# Side-chain changes in a minibinder against a Paenibacillus XRE-family regulator

A tryptophan, set in a helix alongside a glutamine and a lysine, is the most distinctive residue of the site examined here. The target is a Paenibacillus transcriptional regulator with an XRE-family helix-turn-helix domain, and the sequence shown may be only part of that protein. All structures and binding outcomes below are computational estimates, and none has been measured.

Target sequence: MNATPAYLKNTLRSLRVRLGLSQKDAAKMLGISDATLRIWEEDSTKISQKKVWEIERIYYTKQDFIFFGPESAFSEILQRQAVLDKN

Starting design, an 85-residue minibinder: LSDLELALIVIEGYIGRIASLAEDIKDAIKKGNKKDFKKYLKDFKRKISILYSYVKENGVDDKKIKKIIKTFRKLYKIWLAALNS

A model of the two together, with the target as the first chain:
Amino acid sequence: MNATPAYLKNTLRSLRVRLGLSQKDAAKMLGISDATLRIWEEDSTKISQKKVWEIERIYYTKQDFIFFGPESAFSEILQRQAVLDKN
Amino acid sequence: LSDLELALIVIEGYIGRIASLAEDIKDAIKKGNKKDFKKYLKDFKRKISILYSYVKENGVDDKKIKKIIKTFRKLYKIWLAALNS
């Protein structure tokens, strides 16, 4: 089983926004506080697997297509890939 | 950040999710929830395979990471035996 390429993944922030959900509404649906969701959107490394399955259901996206980790790291990974493709 | 540094960040993410799943497996065993135990253990094996493949694809040669994967595989074997008992 191979890891999904980064360009096919989305961050938690982007998945929430594409569904038109505020952080408050998404946090309520996920059963967490607004503050917790803000933390997860900045760095999703330590989200429990049970919550990951809830995220899959609520955001209608399989976890293989979700980036888990610091959001800034994902930005760097994508930017680096875009540079390589251009060259 | 270097290619190695970015790969290590992603690897830490996979390790973290596998460790979280290990906690969920322990909880399922404690609660006697065999349905969840079986489901989580299948996903545990799948995630170890993804981590291993990612480490190889990125040429990461790190003894701590190799030991962690070995530990996860050992846990999988132990839990698989428990599930089948």

Residues belong to the binder unless attributed to the target. The binder's first helix runs from target R80, past target F68, to target Q49 and K50. Its second helix spans the tryptophan, target W53, and the target's N-terminus. Each mutant is made from, and compared with, the template, meaning the best design so far.

## 1. L1R and S20L

With L1R and S20L, the binder's predicted hold on the target loosens sharply. In the template, N-terminal L1 rests against target E76 and hydrogen-bonds through its backbone to target R80, while S20, in the first helix, bonds to the backbone of target Q49. The mutant cannot be placed reliably. Charge repulsion near target R80 and crowding at position 20 are both possible causes, and the starting design remains the template.

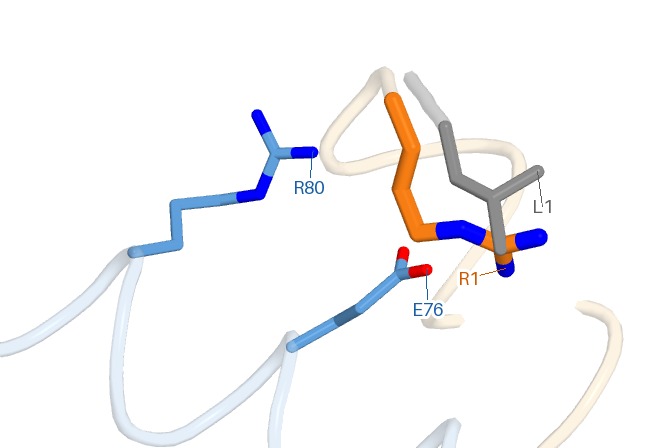
L1R, overlaid on the earlier design's pose near target E76 and R80, with the old side chain gray, the new one orange and target residues blue. In every panel, a dashed line is a polar contact in that particular model; a bond that most other predictions lack is treated as absent in the text.

## 2. K47E and E57K

The K47E/E57K mutant's predicted engagement with the target fades severely. In the second helix, K47 originally hydrogen-bonds to target Q63, and E57 only grazes target N2. No dependable pose emerges after these charge reversals. Glutamate cannot donate a hydrogen bond as lysine does, which may contribute. Neither mutation is kept.

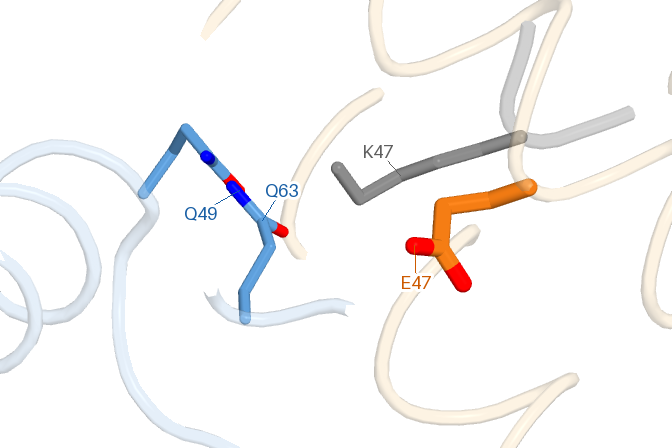
K47E beside target Q49 and Q63.

## 3. D43E

Predicted affinity following D43E turns out higher. The aspartate, in the second helix, scarcely reaches target Q49 and W53, whereas glutamate packs against both, presumably thanks to its extra methylene. K39 also settles against target W53. The gain comes even though S20 loses its hydrogen bond, L21 leaves target W53 and D24 leaves target K50. D43E enters the template.

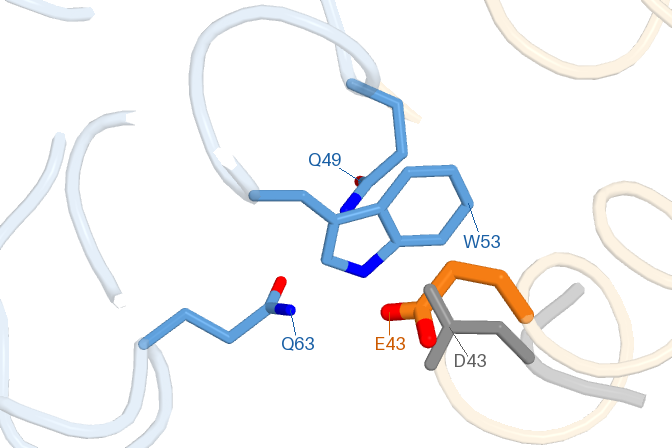
D43E with target Q49, W53 and Q63.

## 4. E23K and R46K

Introduced into the binder, E23K and R46K give an improved predicted affinity. Position 23, in the first helix, has no lasting target contact with either side chain. In the second helix, K46 preserves the arginine's salt bridge to target D64 and also packs against target M1, a contact absent from the current template. Lysine may fit this spot better, but the changed charge at position 23 could matter too. Both are retained.

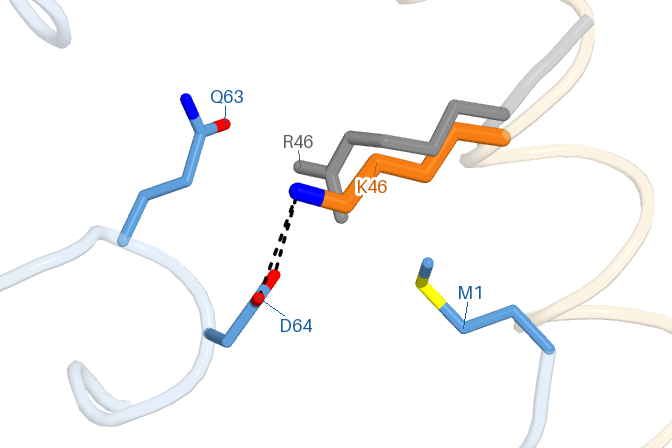
R46K with target M1, Q63 and D64.

## 5. E43Q and I50L

With E43Q and I50L, the modelled hold on the target loosens. Both replacements keep their partners: target Q49 and W53 for position 43, and target M1 and A3 for position 50. Elsewhere, new hydrogen bonds form from the L1 backbone to target E76 and from S53 to the target M1 backbone. However, Y14 loses its bond to target K9, S49 its bond to the target M1 backbone, and Y54 its packing on target A3. Either the lost charge or the altered branching could be responsible, and both mutations are dropped.

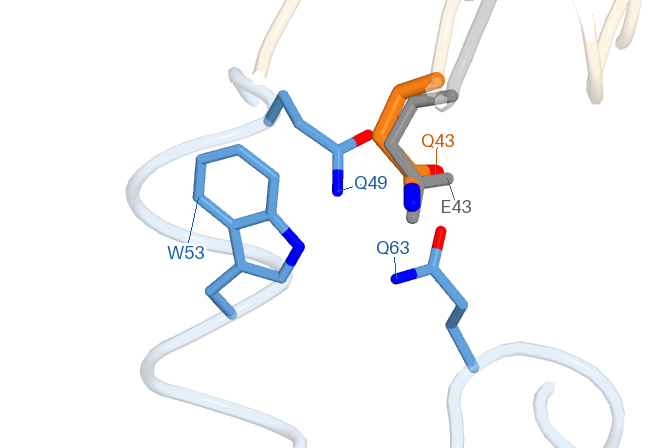
E43Q near target Q49, W53 and Q63.

## 6. S2E and R17Q

The S2E/R17Q mutant's engagement with the target likely fades, according to the prediction. In the N-terminal loop, E2 packs against target R80, which serine only brushes, and S53 gains a bond to the target A3 backbone. In the first helix, however, R17 lies against target F68, while Q17 hardly reaches target T45 or F68. Losing arginine's long, flat contact with the ring may outweigh the gains. The template stands.

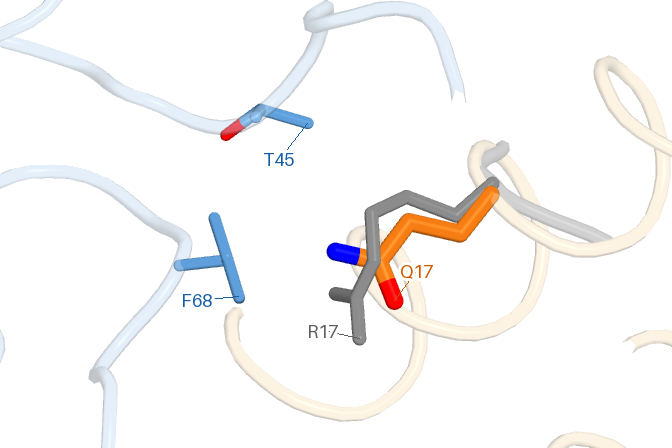
R17Q beside target T45 and F68.

## 7. S53V

Computed affinity following S53V turns out lower. S53, in the second helix, packs against target N2 and hydrogen-bonds to it. Valine has no hydroxyl and only skims target M1 and A3. E43 also parts from target W53, and Y54 from target A3, suggesting that the small polar residue helps seat the whole helix. Serine stays.

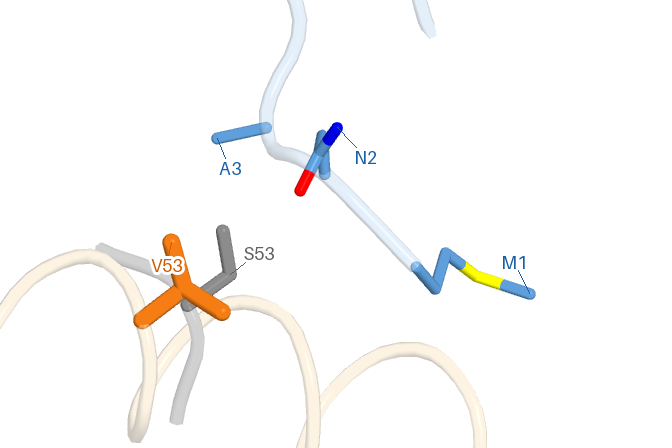
S53V with target M1, N2 and A3.

## 8. R17K and K46L

Together, R17K and K46L give a predicted affinity that is badly compromised. The template's R17 packs against target F68, and its K46 contacts target M1 and pairs with target D64. The mutant has no trustworthy pose. Leucine cannot form the salt bridge, and lysine lacks arginine's planar head, so either change could be costly. Both are discarded.

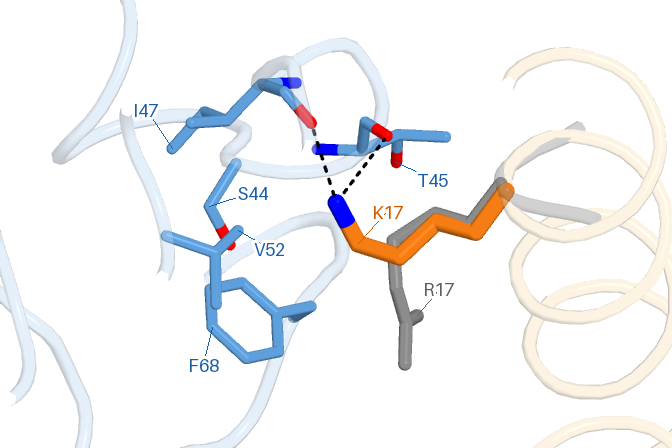
R17K among target S44, T45, I47, V52 and F68.

## 9. S20V

With S20V, the predicted hold on the target tightens. S20 by now has no stable partner, whereas valine packs against target K46. R17 gains packing on target T45 and a bond to its backbone, and D24 bonds to the target Q49 backbone, although L6 leaves target A73. A compact nonpolar group seems to suit the aliphatic stem of the target lysine. The earlier leucine, paired with L1R, leaves open whether anything larger fits. S20V is carried forward.

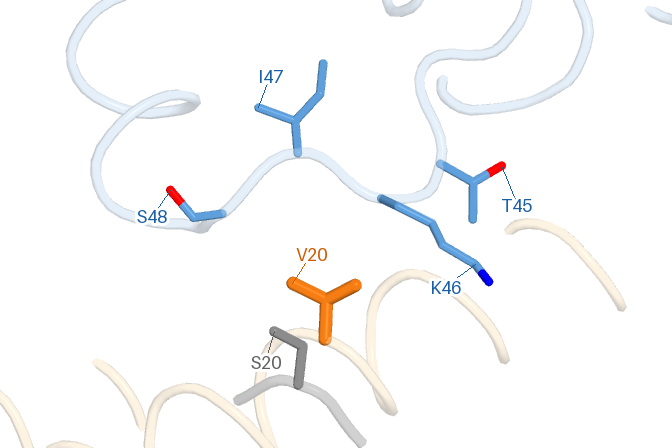
S20V with target T45, K46, I47 and S48.

## 10. K47N

The K47N mutant's engagement with the target is expected to fade. Lysine hydrogen-bonds to target Q63, but asparagine finds no regular partner, probably because it is too short. R17 takes up a bond to target Q63 while giving up its packing on target T45 and its bonds to the backbone of target T45 and I47. The template keeps K47.

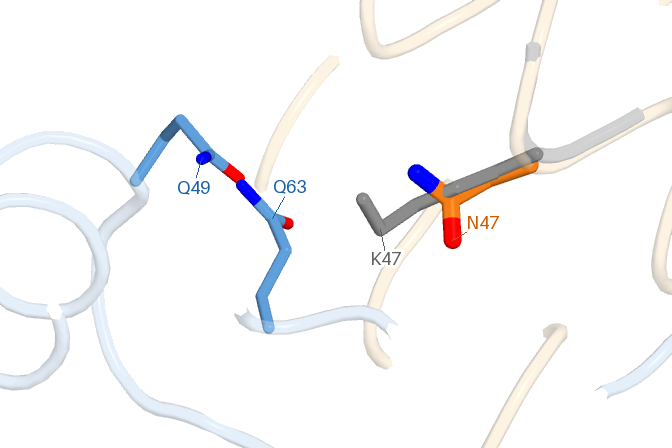
K47N near target Q49 and Q63.

## 11. E43Y

Modelled affinity following E43Y turns out lower. Glutamate packs against target Q49 and W53, while tyrosine contacts target W53 and Q63. Packing gained by D3 on target R80 and I9 on target A73 accompanies losses along the second helix: K47 from target Q63, S53 from target N2 and Y54 from target A3. The bulky ring may displace this helix, and E43 is retained.

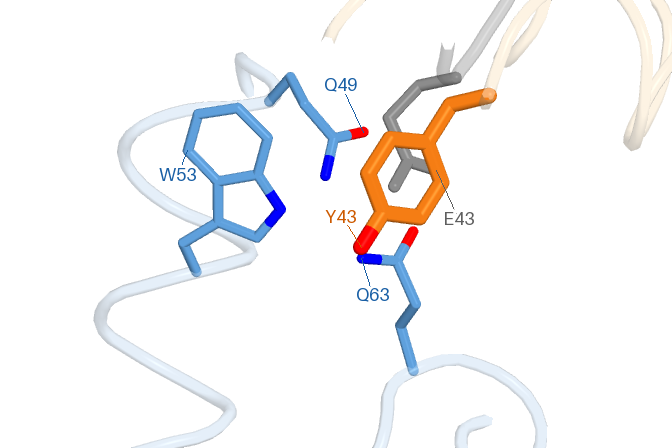
E43Y with target Q49, W53 and Q63.

## 12. S53F

Introduced into the binder, S53F gives a predicted affinity that is compromised. The hydrogen bond to target N2 disappears, and phenylalanine makes only glancing contact with target M1. E43 loses target Q49 and W53, and Y54 loses target A3. As with valine, a larger nonpolar group appears to unsettle the helix, so serine remains.

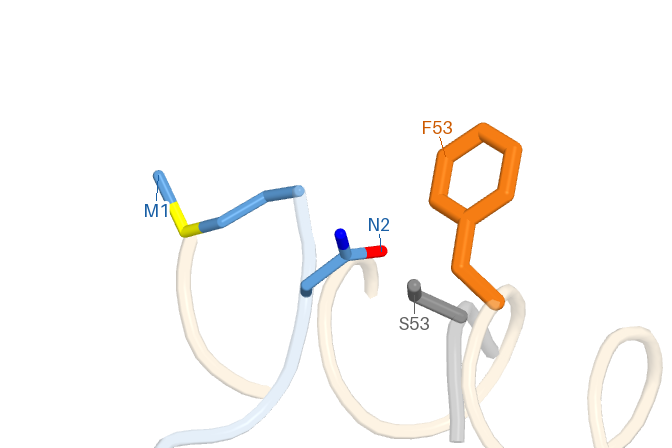
S53F beside target M1 and N2.

## 13. S2T

With S2T, the computed hold on the target is essentially unchanged. Serine only brushes target R80, and threonine has no persistent contact, so little seems to be at stake in this exchange. The mutation is not adopted.

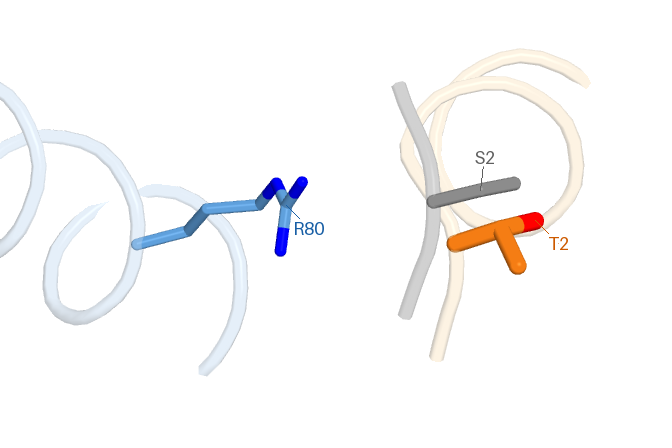
S2T near target R80.

## 14. G13N and Y54K

The G13N/Y54K mutant's predicted engagement with the target fades steeply. In the first helix, G13 only grazes target T45 and F68, while asparagine hydrogen-bonds to target T45 and the target F68 backbone. In the second, Y54's packing on target A3 gives way to a positive charge close to target K9. Y14's bond to target K9, D36's salt bridge to target K50 and K46's packing on target M1 all vanish. Repulsion is a plausible cause, though crowding at position 13 cannot be excluded. Neither mutation is kept.

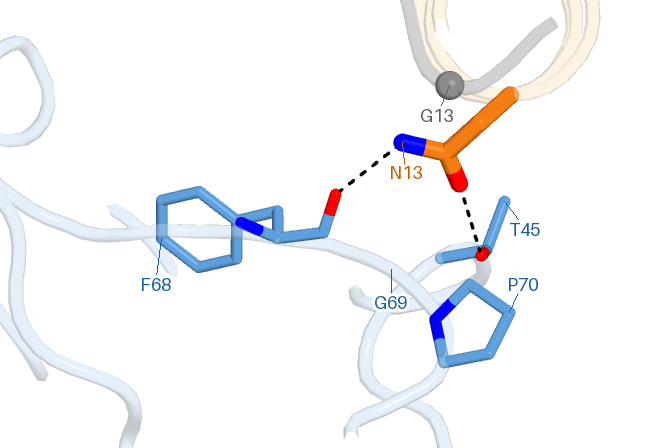
G13N with target T45, F68, G69 and P70.

## 15. D24E

Predicted affinity following D24E turns out higher. Both acids hydrogen-bond from the first helix to the target Q49 backbone, but glutamate also packs against that residue, and I9 gains contact with target A73. The longer chain apparently adds contact surface without sacrificing the bond. D24E joins the template.

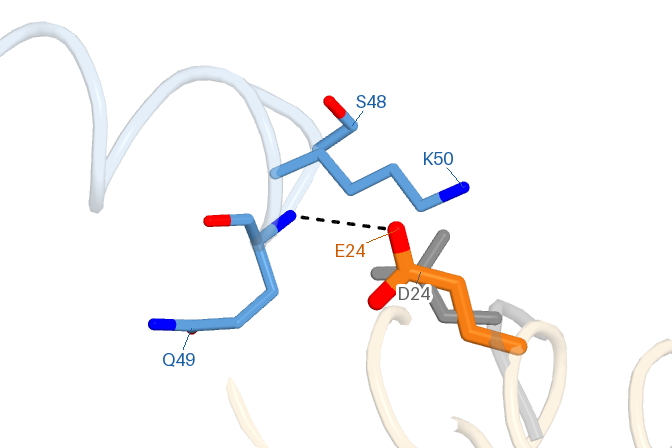
D24E with target S48, Q49 and K50.

## 16. L21F and Y40F

Together, L21F and Y40F give a modelled affinity that is heavily compromised. Position 21, in the first helix, still packs against target Q49, and position 40, in the second, against target Q49, K50 and W53. V20 gains target S48, while E43 loses target W53. These modest shifts do not explain so large a drop. The template is unchanged.

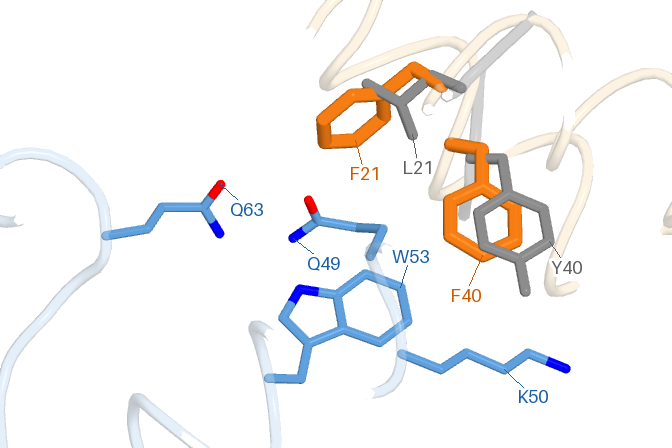
Y40F and L21F with target Q49, K50, W53 and Q63.

## 17. R17T and E24F

With R17T and E24F, the predicted hold on the target loosens drastically. In the template, R17 packs against target T45 and F68 and hydrogen-bonds to target Q49 and the backbone of target T45 and I47. E24 packs against target Q49 and bonds to its backbone. No reliable pose is found for the mutant. Threonine probably lacks the reach, and phenylalanine the polarity, to replace them. Both are set aside.

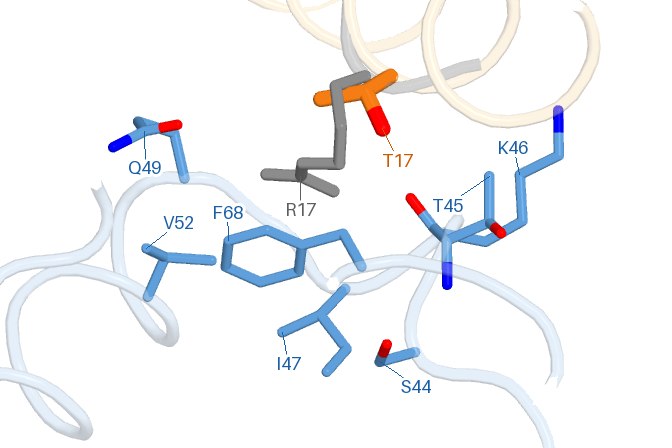
R17T, overlaid on the earlier design's pose among target S44, T45, K46, I47, Q49, V52 and F68.

## 18. L1M and K39L

The L1M/K39L mutant's engagement with the target is predicted to intensify. L1 packs against target E76 and bonds through its backbone to target E76 and R80, whereas methionine only skims target E76. L39, like the lysine before it, packs against target W53, and E43 gains a hydrogen bond to that tryptophan. A nonpolar neighbour may suit the indole better, although the two mutations are not tested apart. Both are carried forward.

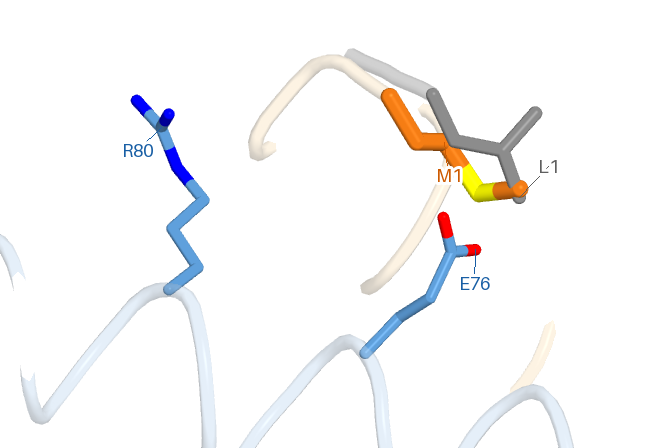
L1M beside target E76 and R80.

## The final design

The best design overall carries L1M, S20V, E23K, D24E, K39L, D43E and R46K. It is predicted to bind far better than the starting design, with a confidently modelled interface.

Final sequence: MSDLELALIVIEGYIGRIAVLAKEIKDAIKKGNKKDFKLYLKEFKKKISILYSYVKENGVDDKKIKKIIKTFRKLYKIWLAALNS

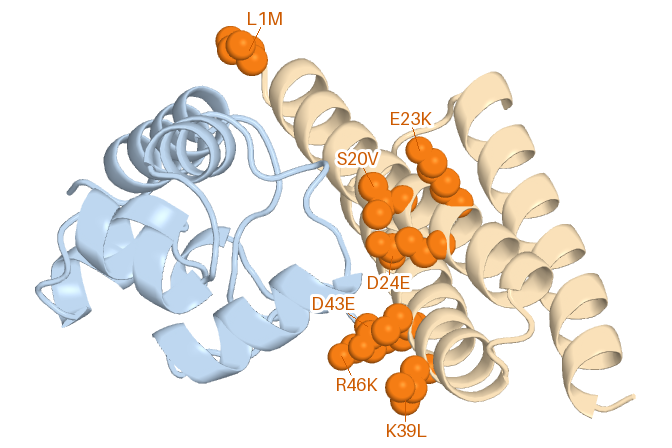
The final complex, with the target pale blue, the binder pale orange and side chains that differ from the start as orange spheres.

## What the predictions favor

Around target Q49 and W53, the predictions favor glutamate over aspartate at binder positions 24 and 43, apparently for its reach. L21, L39 and Y40 supply the surrounding packing, and D36 pairs with target K50. Compact, nonpolar V20 suits target K46. R17 links the target T45 loop with target F68, and every mutant replacing it fares worse, though each carries another mutation.

Along the second helix, the models favor a positive residue at 46 for target D64, a long hydrogen-bond donor at 47 for target Q63, and serine at 53 for target N2. I50 and Y54 cover the target's N-terminus. At the start of the first helix, D3 pairs with target R80, while L6, I9 and V10 pack along the stretch from target P70 to R80.

The clearest changes to avoid are larger nonpolar residues at 53, tyrosine at 43 and shortening K47 to asparagine. Paired mutants also caution against a positive charge near target K9, loss of the salt bridge to target D64, and phenylalanine at both 21 and 40.